User: The target is a universal stress protein UspA-like protein from Saccharomonospora, and the binder is an antibody Fv. Residues are numbered sequentially along each chain shown, with H: for heavy and L: for light.
Target: MPGDTPTGGTIVVGIDGSPASRQALRWACFQAEITEASVLAMSVREESELLPGSEFALRQRGAWRDDDAVRAALHRDVGMVATSAPVRELVVTGEPADELLAAAADADLLVLGAHGYRALSTTPLGGVATECVRRAVCPLVLVPAAPAR
Starting binder: VH: DVQLQESGPSLVKPSQTLSLTCSVTGDSKRRRSASWIRKFPGNRLEYMGYVFGKVGADYNPSLKSRISITRDTSKNQYYLDLNSVTTEDTATYYCANMDLRYWGQGTLVTVSA VL: DIVLTQSPATLSVTPGNSVSLSCRASQSGNSFVHWYQQKSHESPRLLIKATSTLASGIPSRFSGSGSGTDFTLSINSVETEDFGMYFCQQLYGNLITFGGGTKLEIK

Computed backbone of the complex, before any changes:
């Protein structure tokens, strides 16, 4: 219905550097092109603690808790997606699920990777995705990483 | 669609804080963020920053030490505060939505003693 | 930082003729440029999004092209309503940058 098309909204996508989160970003950008929405690509920096989903990346980078390093990683991931959709970047500090859900309260769609940085787990969903599913305040899309085969 | 309108003083003295309001009406999907842009005499445009919902704002690094952009959660209003202004802050100030598709009409602010 | 250099600064044209406006980025990135028109006493109006996509309601005489660091806005058969300022804009990182503008004026 022409007058009722839900265009011009906001899609929030959570980015933690994992393969699934990169696929989520690509999917979100494709949806934004179709619906003429804007994308808010959002990374959450945990203040002083390592969470299981982020532990490996932080250790590998010498415990990169620097806000600039998180911003650079987010910018790099956004830059790898060829899209005509407007994409804005945001880095906040806090608990990942809490911050993503706070952004989702003002969004039309929340898009996440199904697993975080430790995406090779045999569990069905990562911890952040599980919490967001339990507490969702807008439609939620979970995007898996590319098939292993 | 969305409509944006800037309001606030047209004259501010040096060293004071410039405070402007952006009122947003229309499509609910586009009322949840605001960007601020200013145009100097001589037609140079400068992006100042944006805010999305309650989660945060991002600012042009050149202004980061003196700028604040906030939202009133009970109204569809966004606020720009620019501290310690000088005559070089004289410009027409615009608010716009997040993707810069919709712009307000702009308000000229003169910083003069 | 990204600098967008627009040329020429002023372009005089007789209505009916075609023109091209240049925007050059100081470095390559996710190479999409947006174009805005601003007439006297009006707000900027989006003309072209993402280098080449015409914004809704914009006449087909406007077109955009380019890649890398070099971008062009073309206006075929300029009409009297087209005179004013034209700005290119690019997002790099989390920073939005505007070019210095090109003034299109009647010859």
């Amino acid at each position: 219905m022409p007058g009722d098309t839900p265009t011009g909204g906001t899609i929030v996508v959570g980015i933690d550097g994992s393969p699934a989160s990169r696929q989520a970003l690509r999917w979100a950008c494709f949806q934004a092109e179709i619906t003429e929405a804007s994308v808010l690509a959002m990374s959450v920096r945990e203040e002083s603690e390592l969470l299981p989903g982020s532990e490996f990346a932080l250790r590998q980078r010498g415990a990169w808790r620097d806000d600039d390093a998180v911003r650079a990683a987010l910018h790099r991931d956004v830059g790898m997606v060829a899209t005509s959709a407007p994409v804005r970047e945001l880095v906040v500090t806090g608990e990942p699920a809490d911050e993503l859900l706070a952004a989702a309260a003002d969004a039309d769609l929340l898009v996440l990777g199904a697993h975080g940085y430790r995406a090779l787990s045999t569990t069905p969903l990562g911890g952040v995705a599980t919490e967001c599913v339990r507490r969702a305040v807008c439609p939620l899309v979970l995007v898996p990483a590319a098939p292993a085969r | 669609d969305v409509q944006l309108q800037e309001s606030g003083p047209s004259l501010v003295k040096p060293s004071q804080t410039l405070s402007l309001t952006c009122s947003v009406t229309g499509d609910s999907k586009r009322r949840r963020s605001a960007s601020w842009i200013r145009k100097f005499p001589g037609n140079r445009l400068e992006y100042m920053g944006y805010v999305f919902g309650k989660v945060g704002a991002d600012y042009n690094p050149s202004l980061k030490s003196r700028i604040s952009i906030t939202r009133d959660t009970s109204k569809n209003q966004y606020y720009l505060d620019l501290n310690s202004v000088t005559t070089e802050d004289t410009a027409t100030y615009y608010c716009a939505n997040m993707d810069l598709r919709y712009w307000g009409q702009g308000t000229l602010v003169t910083v003069s003693a | 930082d990204i600098v967008l250099t627009q040329s020429p600064a002023t372009l005089s044209v007789t209505p009916g003729n075609s023109v091209s406006l240049s925007c050059r980025a100081s470095q390559s990135g996710n190479s999409f440029v947006h174009w805005y028109q601003q007439k006297s006493h009006e707000s900027p109006r989006l003309l072209i999004k993402a280098t080449s996509t015409l914004a809704s309601g914009i006449p087909s005489r406007f077109s955009g092209s380019g890649s890398g660091t070099d971008f062009t806005l073309s206006i075929n058969s300029v009409e009297t309503e087209d005179f004013g300022m034209y700005f290119c804009q690019q997002l790099y990182g989390n920073l939005i940058t505007f070019g210095g503008g090109t003034k299109l004026e009647i010859k």
What does the site look like?

Reply: It is a mixed patch. Target strands supply greasy Val12, Leu40, Met42, Leu90 and Val92; around them lie charged Arg71, Arg88, Asp106 and Asp108, with a loop at Thr83 and Ser84. In the starting design, H:Phe52 packs on Thr10, Val12, Leu40, Ala103 and Asp106, H:Asp58 forms a salt bridge with Arg71, and H:Met98 covers Ser38, Leu40 and Arg88. The light chain sits over the Thr83-Ser84 loop. The structures and binding effects discussed here are all computed predictions; none comes from an experiment.

User: Start with L:A50S in CDR-L2. Does it reduce the binder's affinity for the target?

Reply: No, predicted affinity seems steady, so the starting design stays the reference. L:Ala50 packs on target Ser84. L:Ser50 keeps that contact and adds a hydrogen bond to Ser84's backbone, while H:Met98 loses its packing on Leu40. The small polar gain may simply be offset by what it costs to strip water from the new hydroxyl.

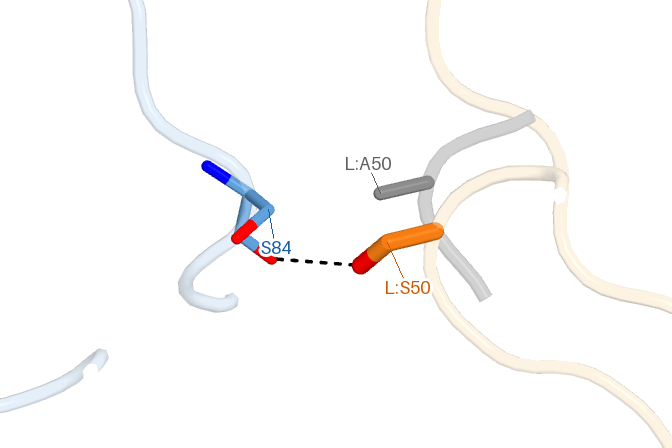
L:A50S beside target Ser84, with the old side chain gray, the new one orange and the target blue. In every panel, a dashed line is a polar contact in that particular model; the text goes by what most predictions agree on, which may be fewer bonds.

User: I need a binder at least as good as the reference. Does H:D99H, in CDR-H3, clear that bar?

Reply: No, it is predicted to fall short, and the reference stands. H:Asp99 packs on target Pro86, and H:His99 still does. L:Asn94 even gains hydrogen bonds to Arg88 and to Glu89's backbone, while H:Val55 loses Leu90 and H:Met98 loses Leu40. The edit removes a negative charge, which may matter, but the contacts don't settle the cause.

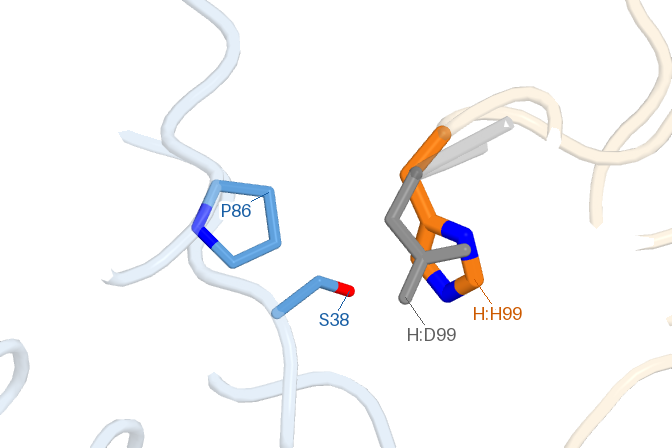
H:D99H near target Ser38 and Pro86.

User: Next, four heavy-chain edits together: H:D27E and H:R30K in CDR-H1, H:Y50M and H:G53R in CDR-H2. Determine whether binding rises.

Reply: No, it is predicted to fall; the reference is unchanged. H:Tyr50 packs on target Arg88 and hydrogen-bonds to Glu89's backbone. H:Met50 keeps the packing but has no side-chain group to replace that hydrogen bond, a possible reason for the drop. Elsewhere there are gains: H:Lys30 reaches Thr7's backbone, H:Arg53 pairs with Asp106 and H:Lys29 with Asp108. H:Glu27, like H:Asp27, makes no steady contact. With four edits at once, none can be blamed individually.

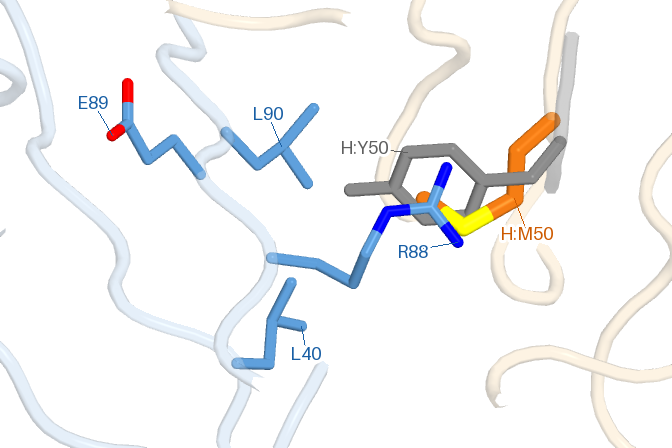
H:Y50M near target Leu40, Arg88, Glu89 and Leu90.

User: Now H:D27T, H:F52Y, L:F32S and L:A50N as one candidate. Pick the right word for its binding: stronger or weaker?

Reply: Weaker, by prediction, so the reference stays. H:Tyr52 retains all of H:Phe52's packing and adds hydrogen bonds to the backbone of target Ala103 and Asp106. L:Asn50 also gains one, to Ser84's backbone. L:Phe32, however, had packed on Thr83 and Ser84, and the much smaller L:Ser32 hardly reaches them. That lost contact may contribute, but the edits aren't separated. H:Thr27 touches nothing steadily, as before.

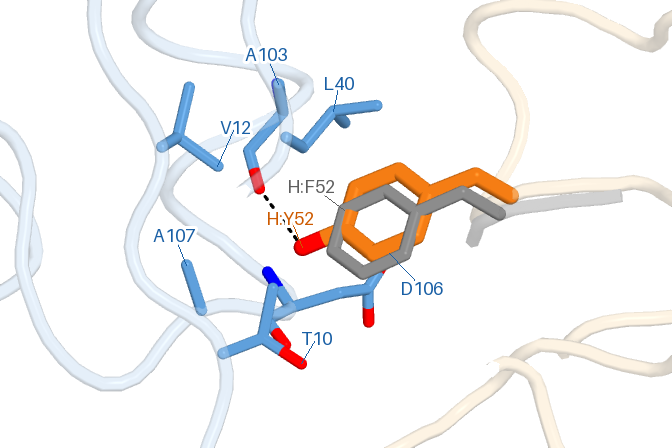
H:F52Y among target Thr10, Val12, Leu40, Ala103, Asp106 and Ala107.

User: Back to a single edit, H:R32K in CDR-H1. Does it reduce affinity?

Reply: No, the prediction is about level, and the reference is kept. H:Arg32 packs on target Asp106 and hydrogen-bonds to its backbone; H:Lys32 keeps the packing and forms a salt bridge with Asp106 instead. Both side chains are positive beside a negative residue, which probably explains why the exchange costs little.

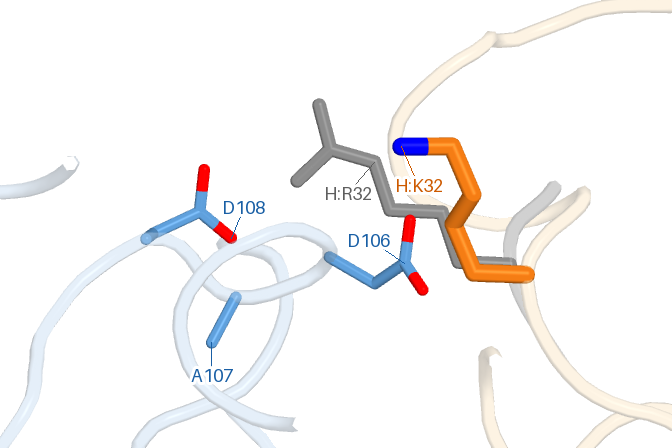
H:R32K near target Asp106, Ala107 and Asp108.

User: Try H:F52N in CDR-H2. Is this candidate at least as good as the reference?

Reply: No, it is predicted to fall far short, and the reference remains. H:Phe52 packs on target Thr10, Val12, Leu40, Ala103 and Asp106. With H:Asn52 the prediction no longer settles on a reliable placement, so no new contacts can be read. Asparagine is smaller, polar and lacks an aromatic ring, so it probably can't fill the same greasy spot.

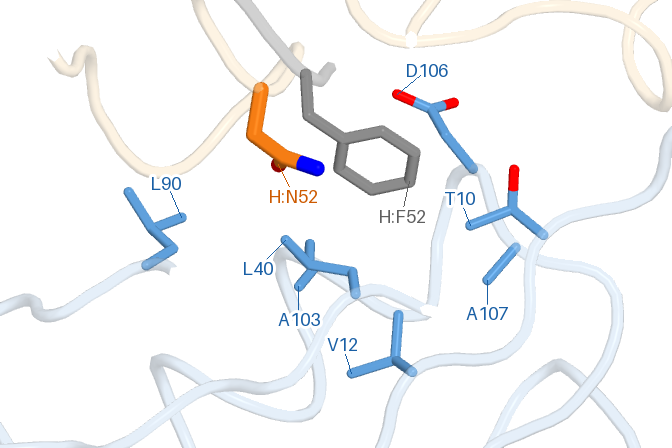
H:F52N set against target Thr10, Val12, Leu40, Leu90, Ala103, Asp106 and Ala107.

User: On the light chain, L:F32I in CDR-L1. Determine whether binding rises.

Reply: No, it is predicted to stay flat, so the reference doesn't change. L:Phe32 packs on target Thr83 and Ser84, whereas L:Ile32 only grazes Ser84. H:Val55 also loses Leu90 and H:Met98 loses Leu40, while H:Lys29 gains a salt bridge with Asp108 and L:Asn94 a hydrogen bond to Glu89's backbone. Those polar gains may balance the lost packing. The same two heavy-chain losses accompanied H:D99H, so they alone don't explain its drop.

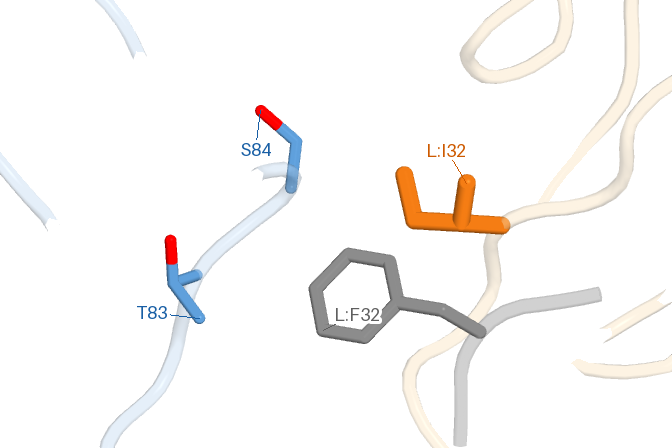
L:F32I by target Thr83 and Ser84.

User: H:F52L keeps position 52 greasy. Is its binding stronger or weaker?

Reply: Weaker, and by a large predicted margin; the reference holds. H:Phe52's packing across Thr10, Val12, Leu40, Ala103 and Asp106 can't be carried over with confidence, because the complex again lacks a dependable placement. Leucine is greasy but smaller and not aromatic, so greasiness alone seems insufficient here.

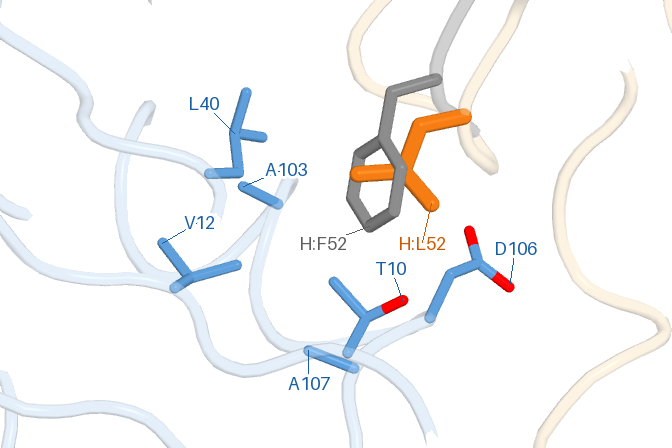
H:F52L facing target Thr10, Val12, Leu40, Ala103, Asp106 and Ala107.

User: What about H:R30H in CDR-H1: does it reduce affinity?

Reply: No, predicted affinity seems to increase, and this candidate becomes the reference. H:Arg30 made only slight contact with target Thr7 and Gly8; H:His30 makes equally light contact with Gly8 and Gly9. The clearer change is elsewhere: H:Asp99 gains a hydrogen bond to Ser38. A smaller side chain with less charge may suit this glycine-rich edge, but the contacts explain the gain only partly.

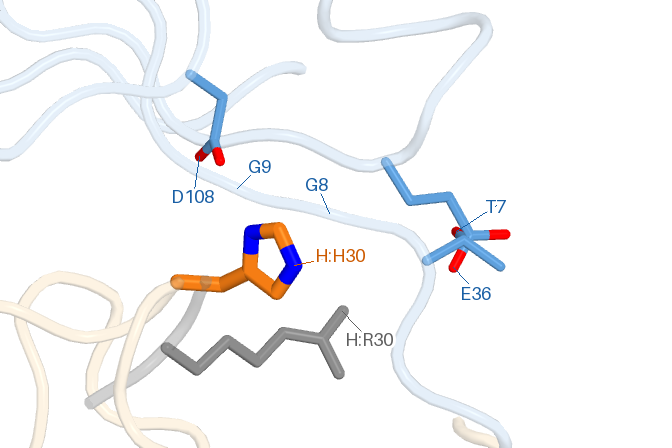
H:R30H near target Thr7, Gly8, Gly9, Glu36 and Asp108.

User: With H:His30 in place, consider L:L95R in CDR-L3. Does it at least match the reference?

Reply: Yes, and it is predicted to surpass it, so L:Arg95 is carried forward too. L:Leu95 scarcely met target His75; L:Arg95 packs on it. H:Tyr47 also gains packing on Arg88, though H:Asp99 gives up its hydrogen bond to Ser38. Arginine's greater length is a likely reason it makes fuller contact with His75.

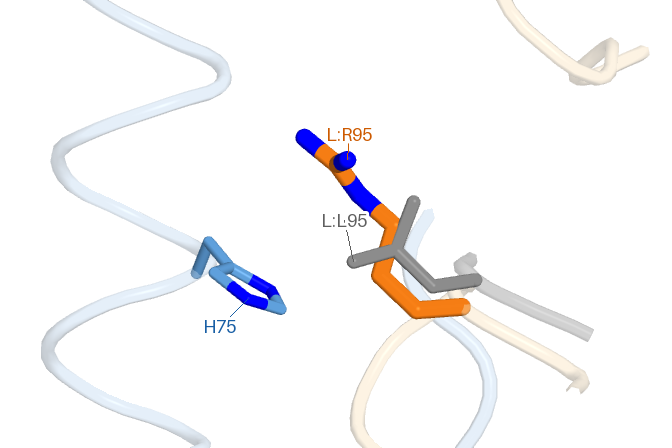
L:L95R next to target His75.

User: Add L:S31K, in CDR-L1, to that. Does binding rise?

Reply: No, it is predicted to fall, and the reference keeps L:Ser31. Neither L:Ser31 nor L:Lys31 has a steady target contact. The visible losses are at H:Met98, which no longer packs on Ser38 or Leu40. Nothing in the contacts shows how the lysine would cause that, so the drop stays unexplained.

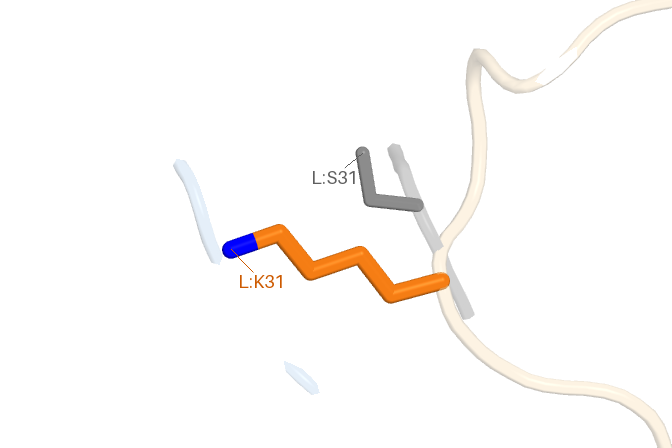
L:S31K, with no target residue close enough to be drawn.

User: Position 52 again, now with a charge: H:F52E. Stronger or weaker?

Reply: Far weaker, according to the prediction; the reference is retained. H:Phe52's broad packing gives way to a complex with no trustworthy placement. Glutamate puts a negative charge where an aromatic ring had sat against greasy residues and beside target Asp106, itself negative. That mismatch is a plausible cause.

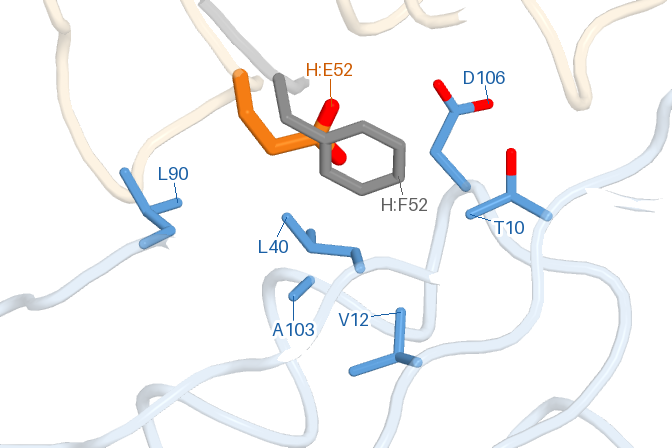
H:F52E near target Thr10, Val12, Leu40, Leu90, Ala103 and Asp106.

User: Does combining H:F52L with L:F32W, L:S56D and L:G93Y reduce affinity?

Reply: Yes, predicted affinity seems to decrease greatly, and the reference stays. The placement is too uncertain to read new contacts at any of the four positions. Before the edits, H:Phe52 had its wide packing, L:Phe32 held Thr83 and Ser84, L:Gly93 lightly brushed several residues including Arg88, and L:Ser56 had no steady contact. H:F52L did as badly alone, so it could account for this result; the light-chain edits can't be judged.

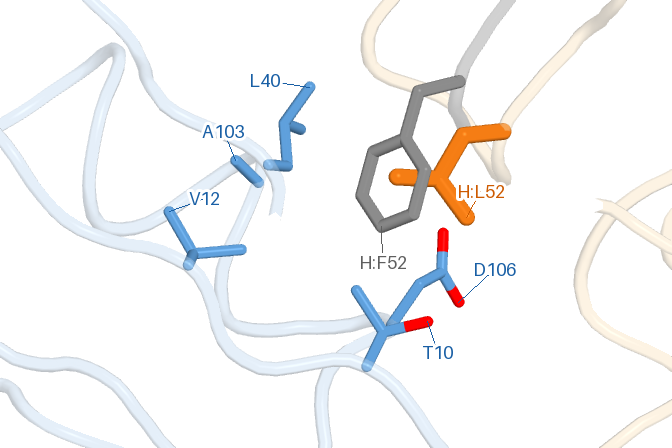
H:F52L against target Thr10, Val12, Leu40, Ala103 and Asp106.

User: Another set: H:K29D, H:F52I, H:G56Y and L:A50Q. Does it meet the bar?

Reply: No, it is predicted to miss by a wide margin, leaving the reference as it was. Again no placement is reliable. The set replaces H:Phe52 with another greasy side chain lacking a ring, which may be the main problem given the leucine result. H:K29D also reverses a charge near target Thr7 and Gly8, H:G56Y adds bulk near Leu90 and Val92, and L:A50Q enlarges the contact at Ser84. Their separate effects are unknown.

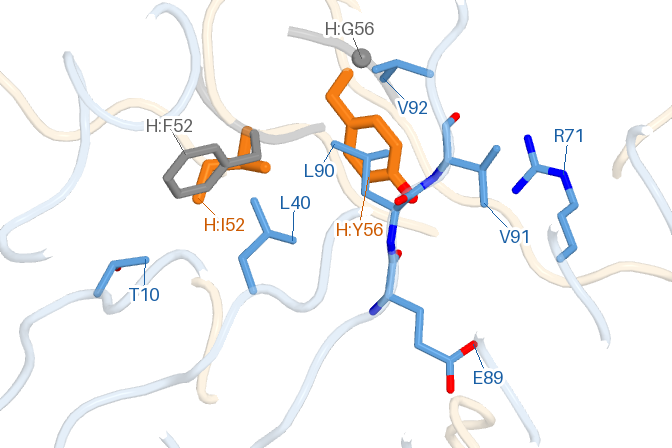
H:F52I and H:G56Y laid onto the earlier design's pose, near target Thr10, Leu40, Arg71, Glu89, Leu90, Val91 and Val92.

User: Now H:K29R, H:A57S, H:M98F and L:F32K together. Determine whether binding rises.

Reply: No, it is predicted to fall, and the reference remains. H:Arg29 gains a lot: hydrogen bonds to the backbone of target Pro6, Thr7 and Gly8, plus packing that includes Asp108. H:Phe98 keeps Ser38, Leu40 and Arg88 but loses Thr10. L:Lys32 barely touches Thr83, and H:Ser57 loses a faint contact with Leu90. L:Lys49 also loses its salt bridge with Glu36, although H:Arg101 gains a hydrogen bond to that residue's backbone. The losses may outweigh the gains, but no single edit is isolated.

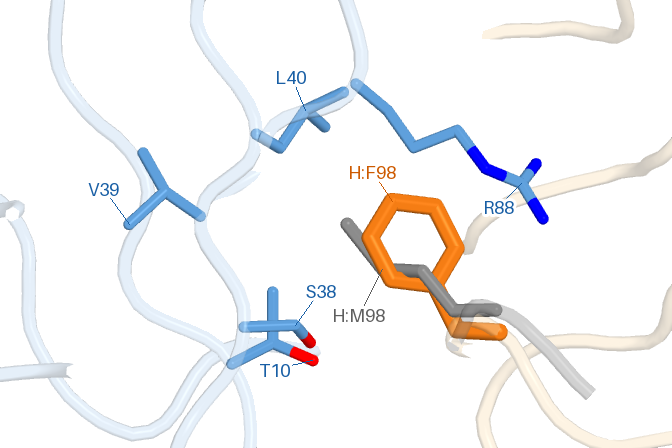
H:M98F near target Thr10, Ser38, Val39, Leu40 and Arg88.

User: Try H:R32S alone. Stronger or weaker than the reference?

Reply: Neither; the prediction is about equal, so the reference stays. In this reference, H:Arg32 packs on target Asp106 and Ala107, hydrogen-bonds to Asp106's backbone and pairs with Asp108. H:Ser32 keeps only the packing on Asp106. Arginine's charged contacts may be largely cancelled by the cost of removing its water, which would make the side chain dispensable.

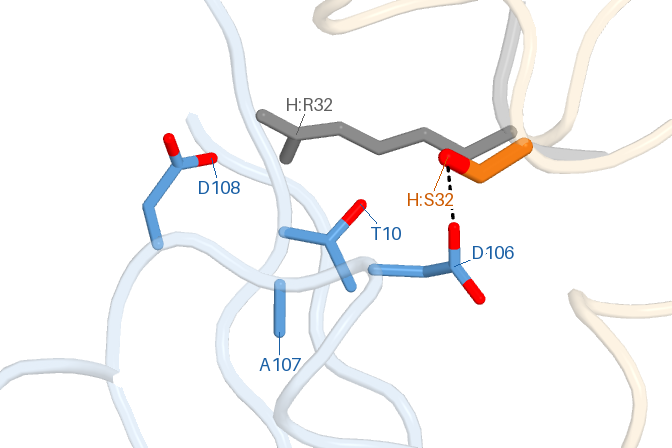
H:R32S near target Thr10, Asp106, Ala107 and Asp108.

User: Finally, H:K29R, H:R32G, L:S31K and L:Y92D as one candidate. Does it reduce affinity?

Reply: No, predicted affinity seems to increase, and this candidate becomes the reference. H:Lys29 only skimmed Thr7 and Gly8; H:Arg29 hydrogen-bonds to Thr7's backbone and packs on Gly9 and Asp108. H:His30 now reaches Gly8's backbone, H:Asp99 reaches Ser38 and H:Arg101 reaches Glu36's backbone. In exchange, H:Gly32 gives up most of H:Arg32's contacts, L:Asp92 loses packing on His75 and Gly79, and H:Met98 loses Thr10. L:Lys31 merely grazes Gly79. The new polar contacts may outweigh the losses, but credit can't be divided among the four edits.

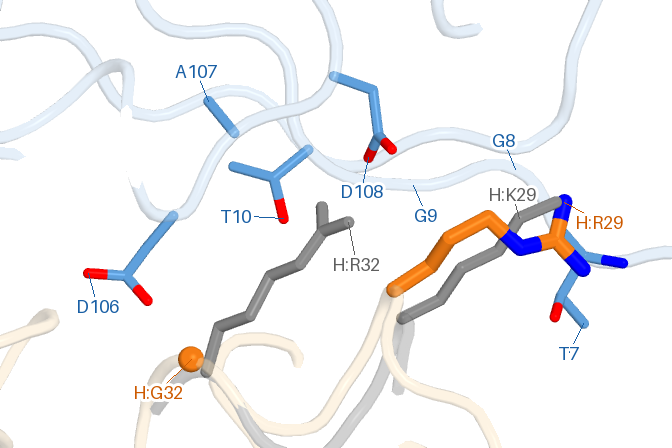
H:K29R and H:R32G near target Thr7, Gly8, Gly9, Thr10, Asp106, Ala107 and Asp108.

User: Which design is best overall?

Reply: This last one, predicted to be far better than the start. It carries H:K29R, H:R30H, H:R32G, L:S31K, L:Y92D and L:L95R.
Final binder: VH: DVQLQESGPSLVKPSQTLSLTCSVTGDSRHRGSASWIRKFPGNRLEYMGYVFGKVGADYNPSLKSRISITRDTSKNQYYLDLNSVTTEDTATYYCANMDLRYWGQGTLVTVSA VL: DIVLTQSPATLSVTPGNSVSLSCRASQSGNKFVHWYQQKSHESPRLLIKATSTLASGIPSRFSGSGSGTDFTLSINSVETEDFGMYFCQQLDGNRITFGGGTKLEIK

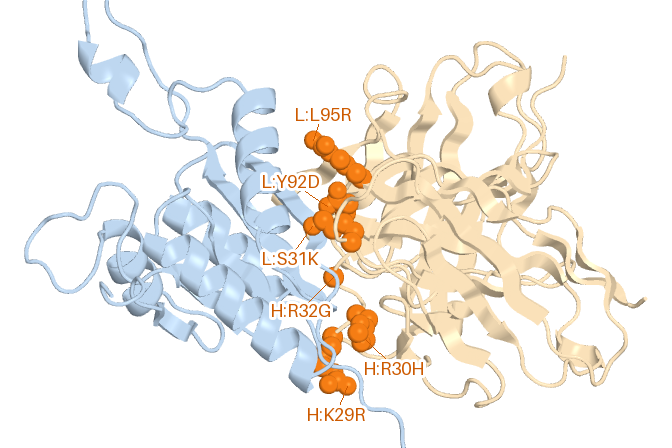
The whole final complex, target pale blue and binder pale orange, with side chains that differ from the start as orange spheres.

User: So what does this target want from a binder?

Reply: Above all, the predictions favor an aromatic side chain at H:52, packed among Thr10, Val12, Leu40, Ala103 and Asp106. Asparagine, leucine and glutamate each fail badly alone there, so avoid small, charged or merely greasy replacements. Tyrosine keeps the contacts, but was tried only within a weaker set.

Around that anchor, keep H:Asp99, since histidine is predicted to be worse. H:Tyr50, which binds Glu89's backbone, and H:Met98, which covers Ser38, Leu40 and Arg88, look worth keeping, though their replacements were never tested alone. H:Asp58 opposite Arg71 and H:Arg71 opposite Asp106 are sensible charge pairs, but neither was varied.

At the edges, histidine at H:30 and a long arginine at L:95, against His75, are each favored on their own evidence. Arginine at H:29 makes good contacts near Thr7 and Asp108, yet appears in both a weaker and a stronger set. H:32 is tolerant: lysine and serine match arginine, and glycine fits within the best design. L:50 accepts serine, and L:32 accepts isoleucine, while the other changes there came only in weaker sets. Treat L:Lys31 with caution, as it is unfavorable alone but present in the best combination. More contacts don't guarantee a better prediction; holding the H:52 anchor comes first.